# Supplementary Note: Single-Residue Variants of a Nanobody Against a VapC-Family PIN-Domain Ribonuclease

The target is a VapC toxin family PIN domain ribonuclease from unclassified Chloroflexota.

Target sequence: MQCCNRGPKVIYLDTSALVKRYVEERGSEIIHTFFEKEEGKFTAKIAYVEALAAFSRRRREGGISGNDYVSLCHLFESEWETYMDIVELTDEVLKATRRLIDSYPLRGLDAIHLASALLIRDKTREEITFICSDKNLLDAA

Starting nanobody, numbered sequentially along the chain as shown: QVQLVESGGGLVQAGGSLRLSCAASGFTSDSYTIAWYRQAPGKEREWVAAIAWSTGKTKYADSVKGRFTISRDNAKNTVYLQMNSLKPEDTAVYYCYVFYRRQYWGQGTQVTVSA

Folding the sequences together gives this model.
Amino acid sequence: MQCCNRGPKVIYLDTSALVKRYVEERGSEIIHTFFEKEEGKFTAKIAYVEALAAFSRRRREGGISGNDYVSLCHLFESEWETYMDIVELTDEVLKATRRLIDSYPLRGLDAIHLASALLIRDKTREEITFICSDKNLLDAA
Amino acid sequence: QVQLVESGGGLVQAGGSLRLSCAASGFTSDSYTIAWYRQAPGKEREWVAAIAWSTGKTKYADSVKGRFTISRDNAKNTVYLQMNSLKPEDTAVYYCYVFYRRQYWGQGTQVTVSA
């Protein structure tokens, strides 16, 4: 049988993956395909601040123009509200980060992303593809 | 490949109305956002309104809420900006913008609102 697809797949993007939609770099082509599909897209609320900081840093370094920076920020905010499902930073997430940091060499923000993804998997009972570019974070997942 | 064609600009008296159009083509999916920006002489380019193509959800800058309406016509792949109750401070070149893997800008259409 040629049809191998079930219902929509759910993905979780950490900030590094999310930024690749808006700024072309290695791996962006894969991220574009995820946004062109009608799959559920999750991230942690901290990704909002992290992504905007990344855009601001690129502008300061001369990698994007002032007009492009303004348009990227507005695009990101619009898509944040339209296409993204946001995992809140709850006490439950924080408790999970403690166990993850005990077990794996994770930076704090990476632990928040992984904990958020695991919480969504547990609550929805869905298969979740975790998208990131950090080897330590990917290995822990 | 992606092409944006704006039209509908012109001269109008304060309190009047104009309708801008942006015909967009060259997409292979409908998961993208189209927006309007404007730039007055000597000022930074300013975001005005956006519409998510697939959902029809809209968002507006505070300075235009209640006066401007962004809408779409799926059959024509066209986005409209209905501008009502125009003020002299709305005078600017209006640009259609789309993000589809990268940013694309139209050439702009002039809107002039006289007192």

Every structure and every binding effect described here is computed; none of these nanobodies has been made or tested in the laboratory.

## 1. F99I

The working design is, for now, the starting nanobody. Its F99 sits in CDR3, the third binding loop, and packs against R21 and L75, both on helices of the target. The replacement, isoleucine, keeps the side chain greasy but removes the aromatic ring.

The variant is predicted to bind worse, so F99 stays. The model does not place I99 reliably enough for its contacts to be read. A plausible reason is that a flat aromatic ring covers both the leucine and the arginine better than a smaller, branched aliphatic chain.

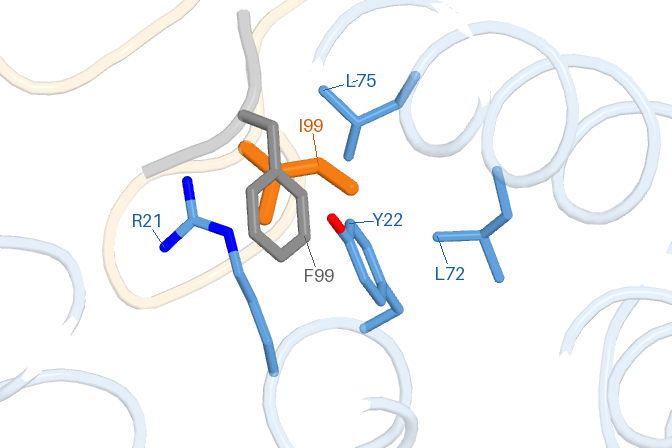
Close-up of F99I laid onto the earlier design's pose, with target residues R21, Y22, L72 and L75; the old side chain is gray, the new one orange and the target's residues blue. Each close-up shows one of several predicted models, with close polar atoms joined by dashes; only those that persist from model to model count as bonds in the text.

## 2. S54T

S54 lies in CDR2, the second binding loop, and hydrogen-bonds to the target's Y83, a loop residue. Threonine keeps the hydroxyl group and adds a methyl.

By the score, this variant is inferior to the working design, which remains unchanged. No dependable pose shows what T54 touches. Since the hydroxyl is still present, the likelier problem is the extra bulk, though the contacts cannot confirm it.

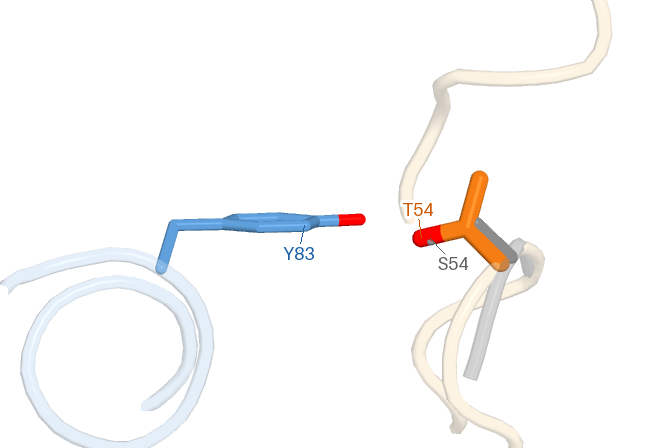
Close-up of S54T laid onto the earlier design's pose, with target residue Y83.

## 3. D30N

D30, in CDR1, the first binding loop, has no steady contact with the target. Asparagine is nearly the same size as aspartate but carries no charge.

Predicted affinity increases, and D30N is carried forward. N30 itself makes only marginal contact with the target's E38 and Y83. Elsewhere, the binder's T33 now packs on L75 and hydrogen-bonds to E79, and K57 packs on T82, while Y97 loses its contact with S71. With E36 and E38 on the target's side, losing a negative charge here probably eases repulsion.

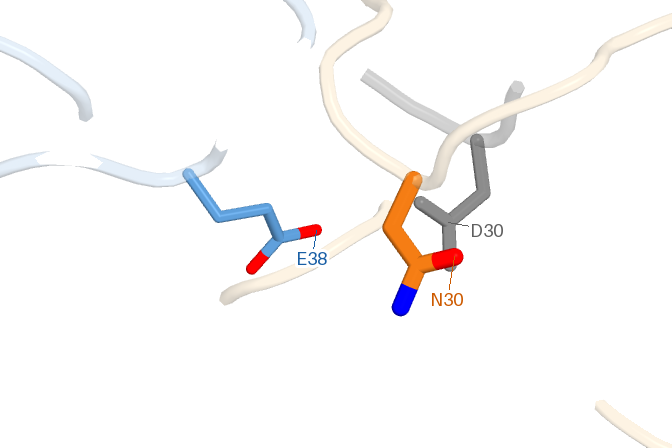
Close-up of D30N, with target residue E38.

## 4. S54A

Position 54 is tried again, now in the background that carries N30. In this model S54 comes only marginally near the target's Y83. Alanine is slightly smaller than serine and has no hydroxyl.

The variant is predicted to bind much worse, and S54 is kept. Its pose is too uncertain to show any contacts for A54. The loss suggests that the hydroxyl matters even where its modelled contact looks weak. Together with S54T, it points to a site that favors a side chain both small and polar.

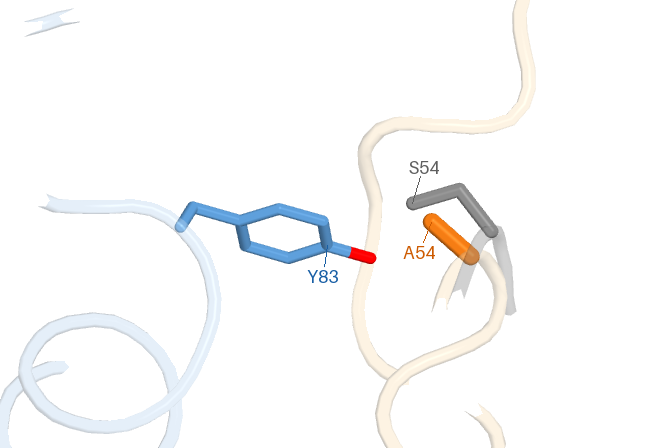
Close-up of S54A, with target residue Y83.

## 5. K57S

K57, in CDR2, packs its long side chain on the target's T82. Serine is much shorter and has no positive charge.

Predicted affinity decreases sharply, and the working design keeps K57. The contacts of S57 cannot be read with confidence. Serine probably falls short of the surface that lysine reaches, and it also gives up a positive charge near a target region containing E77, E79 and E81. This variant cannot separate the effect of length from that of charge.

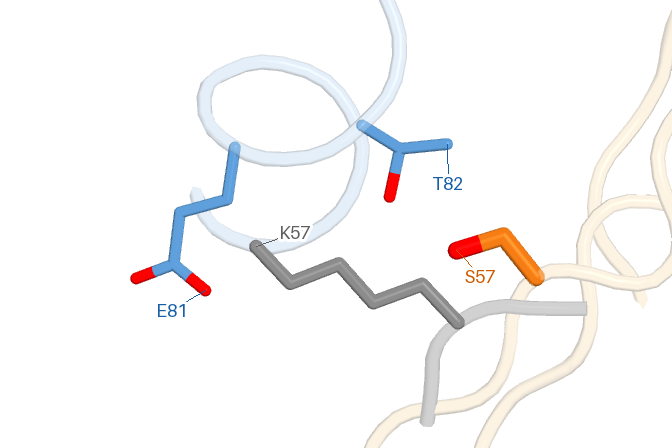
Close-up of K57S, with target residues E81 and T82.

## 6. T55N

T55, also in CDR2, makes only slight contact with the target's T82. Asparagine swaps the hydroxyl and methyl for a longer, polar amide.

This variant is superior by the score, and T55N joins D30N in the working design. The side chain of N55 now hydrogen-bonds to the backbone of T82. The likely benefit is that the amide reaches a polar partner that threonine leaves unused.

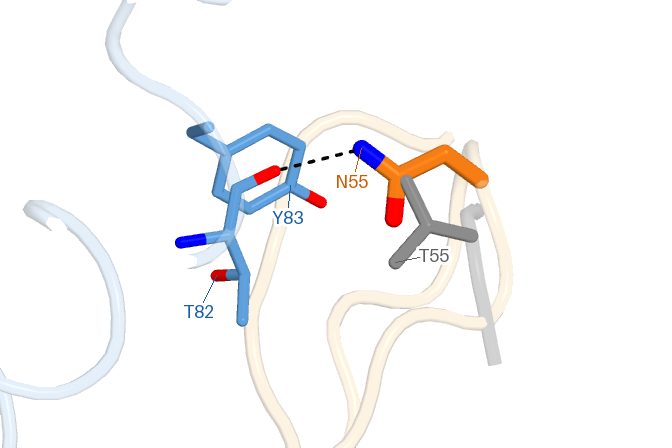
Close-up of T55N, with target residues T82 and Y83.

## 7. A52V

A52, another CDR2 residue, packs on the target's Y83. Valine is also nonpolar but larger.

The variant is predicted to bind better than the working design and replaces it, so D30N, T55N and A52V are now combined. V52 packs on E79, T82 and Y83, which suggests that the added bulk covers more of the surface. The neighborhood shifts too. S31 gains a hydrogen bond to R21, K57 trades its packing on T82 for a hydrogen bond to the backbone of W80, and K59 packs on E77. In exchange, the backbone of Y32 loses its hydrogen bond to Y83, and N55 loses the one it had made to the backbone of T82.

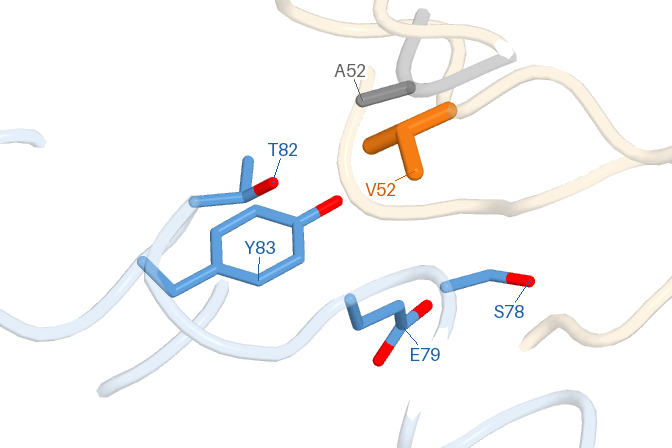
Close-up of A52V, with target residues S78, E79, T82 and Y83.

## 8. I34A

I34 belongs to CDR1 but has no steady contact with the target. Alanine removes most of its nonpolar side chain.

Predicted affinity is essentially unchanged, and I34 is retained. A34 does not touch the target either. The surroundings rearrange: the Y32 backbone regains its hydrogen bond to Y83 and Y100 packs on E36, while K57 loses its bond to the W80 backbone, K59 its packing on E77 and Q103 its bond to D68. These gains and losses may roughly offset one another.

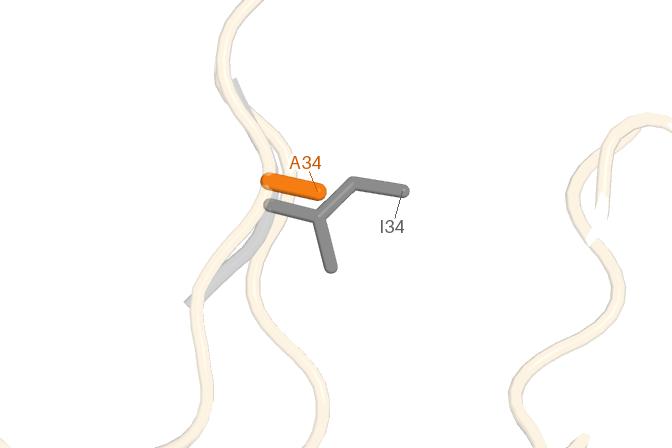
Close-up of I34A, where no target residue is close enough to be drawn.

## 9. S31N

S31, in CDR1, hydrogen-bonds to the target's R21 and packs on E36. Asparagine is still polar and uncharged, but larger.

The variant is predicted to bind far worse, so S31 stays. N31 does form hydrogen bonds, to the backbone of F35 and to Y83, and Q103 and W105 both bond to D68. Against that, the bond to R21 is gone, V52 no longer packs on E79, K57 loses the W80 backbone and K59 loses E77. The larger side chain may disturb a close fit, but the contacts alone do not explain so large a drop.

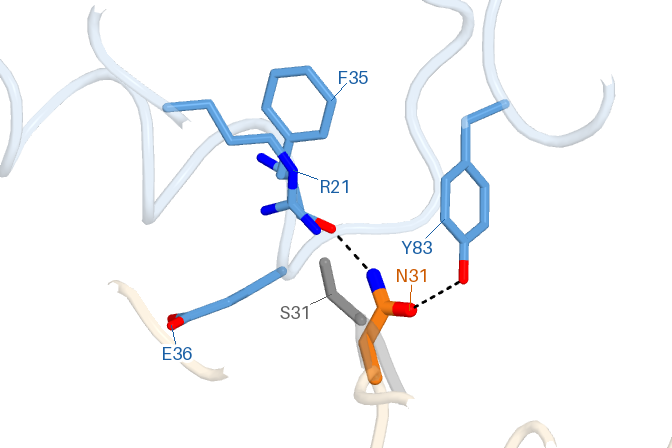
Close-up of S31N, with target residues R21, F35, E36 and Y83.

## 10. Q103Y

Q103, in CDR3, hydrogen-bonds to D68 and S71 on a helix of the target. Tyrosine is bulkier and aromatic, with a hydroxyl in place of the amide.

By the score, the variant is greatly inferior, and Q103 remains. Y103 packs on L75 instead and makes neither of the old hydrogen bonds; S31 also loses its bond to R21. Nonpolar contact with a leucine probably does not repay the polar contacts given up.

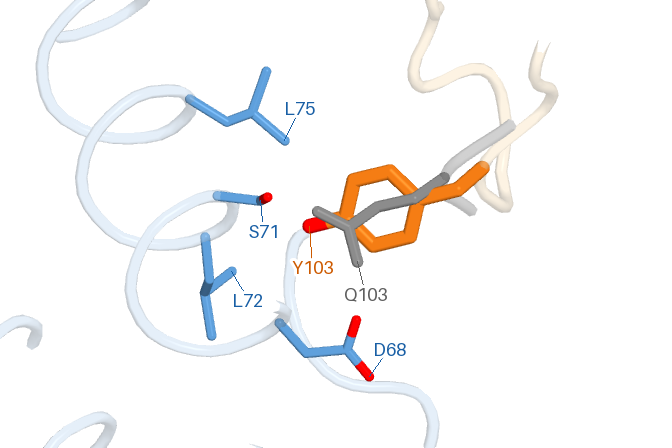
Close-up of Q103Y, with target residues D68, S71, L72 and L75.

## 11. Y100D

Y100, in CDR3, comes only marginally near the target's E36. Aspartate is smaller and negatively charged.

The score barely distinguishes this variant from the working design, which stays as it is. D100 has no steady contact with the target. N30 now packs on E36 and hydrogen-bonds to its backbone, and the S31 backbone bonds to R21, though S31 no longer packs on E36. A negative charge near a glutamate would usually be unwelcome, but this side chain probably sits too far from the interface to matter much.

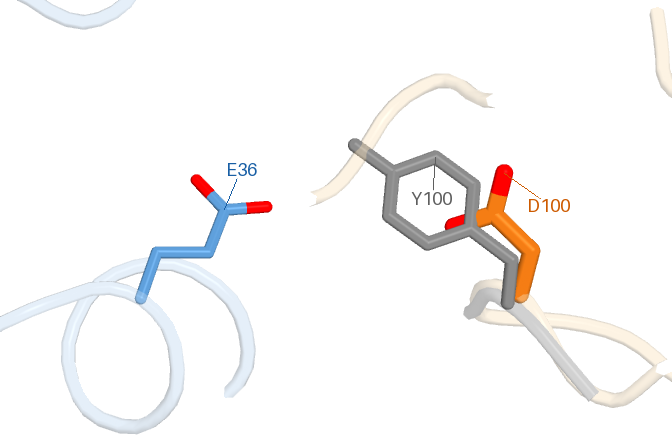
Close-up of Y100D, with target residue E36.

## 12. S29G

S29, in CDR1, packs on the target's E36. Glycine has no side chain beyond a hydrogen.

Predicted affinity holds about level, and S29 is kept. G29 makes only slight contact with E36. The backbones of N30 and S31 now hydrogen-bond to E36 and R21 respectively, and S31 packs on F35. Lost are the side-chain bond from S31 to R21, its packing on E36, and the salt bridge between R101 and E36. The new backbone bonds may compensate for these losses.

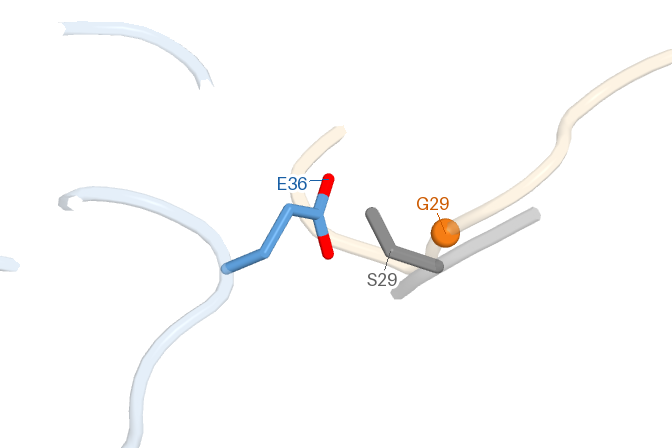
Close-up of S29G, with target residue E36.

## 13. V52N

V52, the CDR2 residue introduced by A52V, packs on E79, T82 and Y83. Asparagine is similar in size but polar.

The variant is predicted to bind much worse, and V52 stays. N52 packs only on Y83. N55 regains its hydrogen bond to the T82 backbone, K57 packs on T82 and K59 shifts from E77 to E81, while K57 loses the W80 backbone. Because the sizes are close, the drop probably reflects the loss of a nonpolar surface.

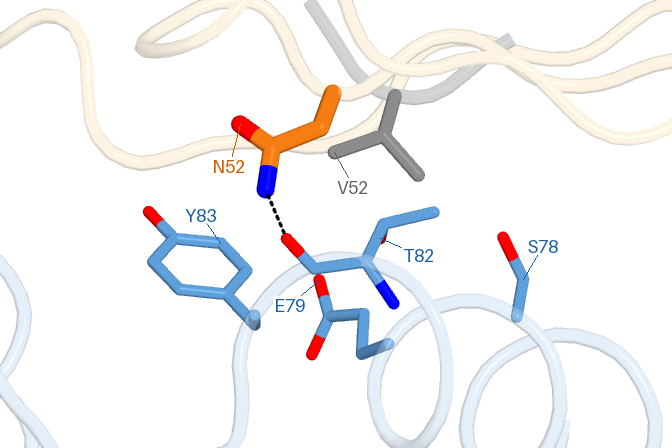
Close-up of V52N, with target residues S78, E79, T82 and Y83.

## 14. F99E

F99 is revisited in the current working design, where it packs on the target's R21, Y22 and L75. Glutamate replaces the ring with a flexible, negatively charged chain.

Predicted affinity falls steeply, and F99 is kept. The model gives no trustworthy placement for E99. Its charge could in principle attract R21, but it is poorly suited to Y22 and L75, which probably favor a nonpolar partner.

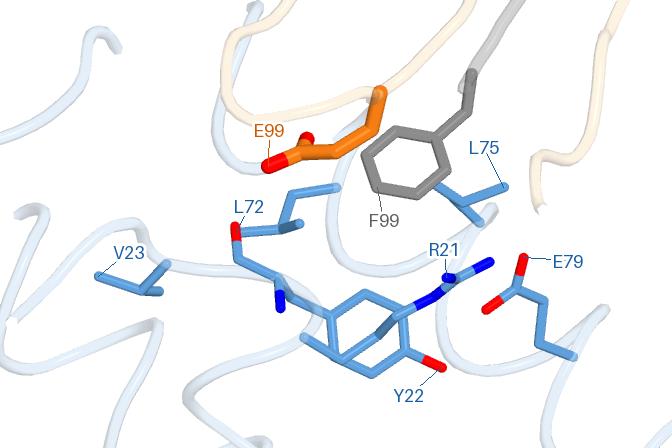
Close-up of F99E, with target residues R21, Y22, V23, L72, L75 and E79.

## 15. F99L

The same F99, with the same contacts to R21, Y22 and L75, is replaced by leucine, which is nonpolar but not aromatic.

This variant is also far inferior by the score, so F99 stays. L99 has no reliable pose either. As with isoleucine, greasiness alone does not appear to be enough; the ring itself seems to matter.

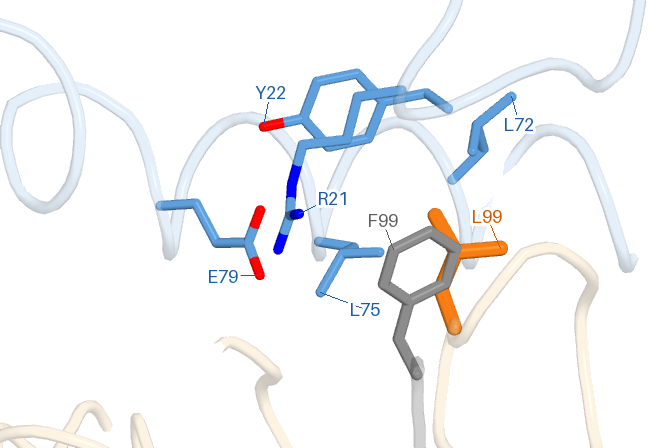
Close-up of F99L, with target residues R21, Y22, L72, L75 and E79.

## Final design

The overall best is the working design that carries D30N, T55N and A52V. It is predicted to bind far better than the starting nanobody, with moderate confidence in its modelled interface.

Final nanobody: QVQLVESGGGLVQAGGSLRLSCAASGFTSNSYTIAWYRQAPGKEREWVAAIVWSNGKTKYADSVKGRFTISRDNAKNTVYLQMNSLKPEDTAVYYCYVFYRRQYWGQGTQVTVSA

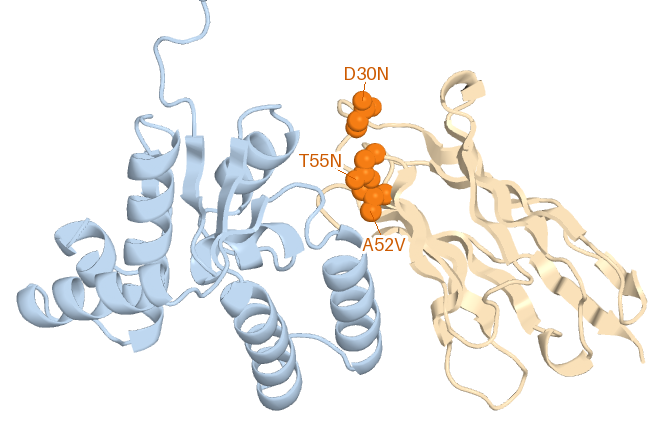
The whole final complex, with the target in pale blue, the binder in pale orange and the side chains that differ from the start as orange spheres.

## What this target wants from a binder

The predictions favor an aromatic side chain at position 99, set against the target's R21, Y22 and L75. Isoleucine, leucine and glutamate all score worse there, so neither an aliphatic nor a charged substitute looks promising.

In CDR2, position 52 favors a nonpolar side chain with some bulk: valine outscores both alanine and asparagine. Position 54 favors serine, with its hydroxyl and small size, and position 57 favors lysine over serine. Asparagine at 55 helps when introduced, but its hydrogen bond disappears once V52 arrives, so its lasting contribution is uncertain.

Around the target's acidic residues, the gain from D30N suggests avoiding negative charge at position 30. Y100D shows that this is no blanket rule, since a negative charge at the edge of the interface costs little. R101, which forms salt bridges with E29 and E36 in the final model, fits the same acidic surroundings, but no replacement tests it.

Serine at 31 and glutamine at 103 are best left alone, as the larger replacements tried there score far worse. Positions 29, 34 and 100 tolerate the changes tried, making them reasonable places to adjust other properties. A final caution comes from S31N: new hydrogen bonds in a model do not guarantee a better predicted binder.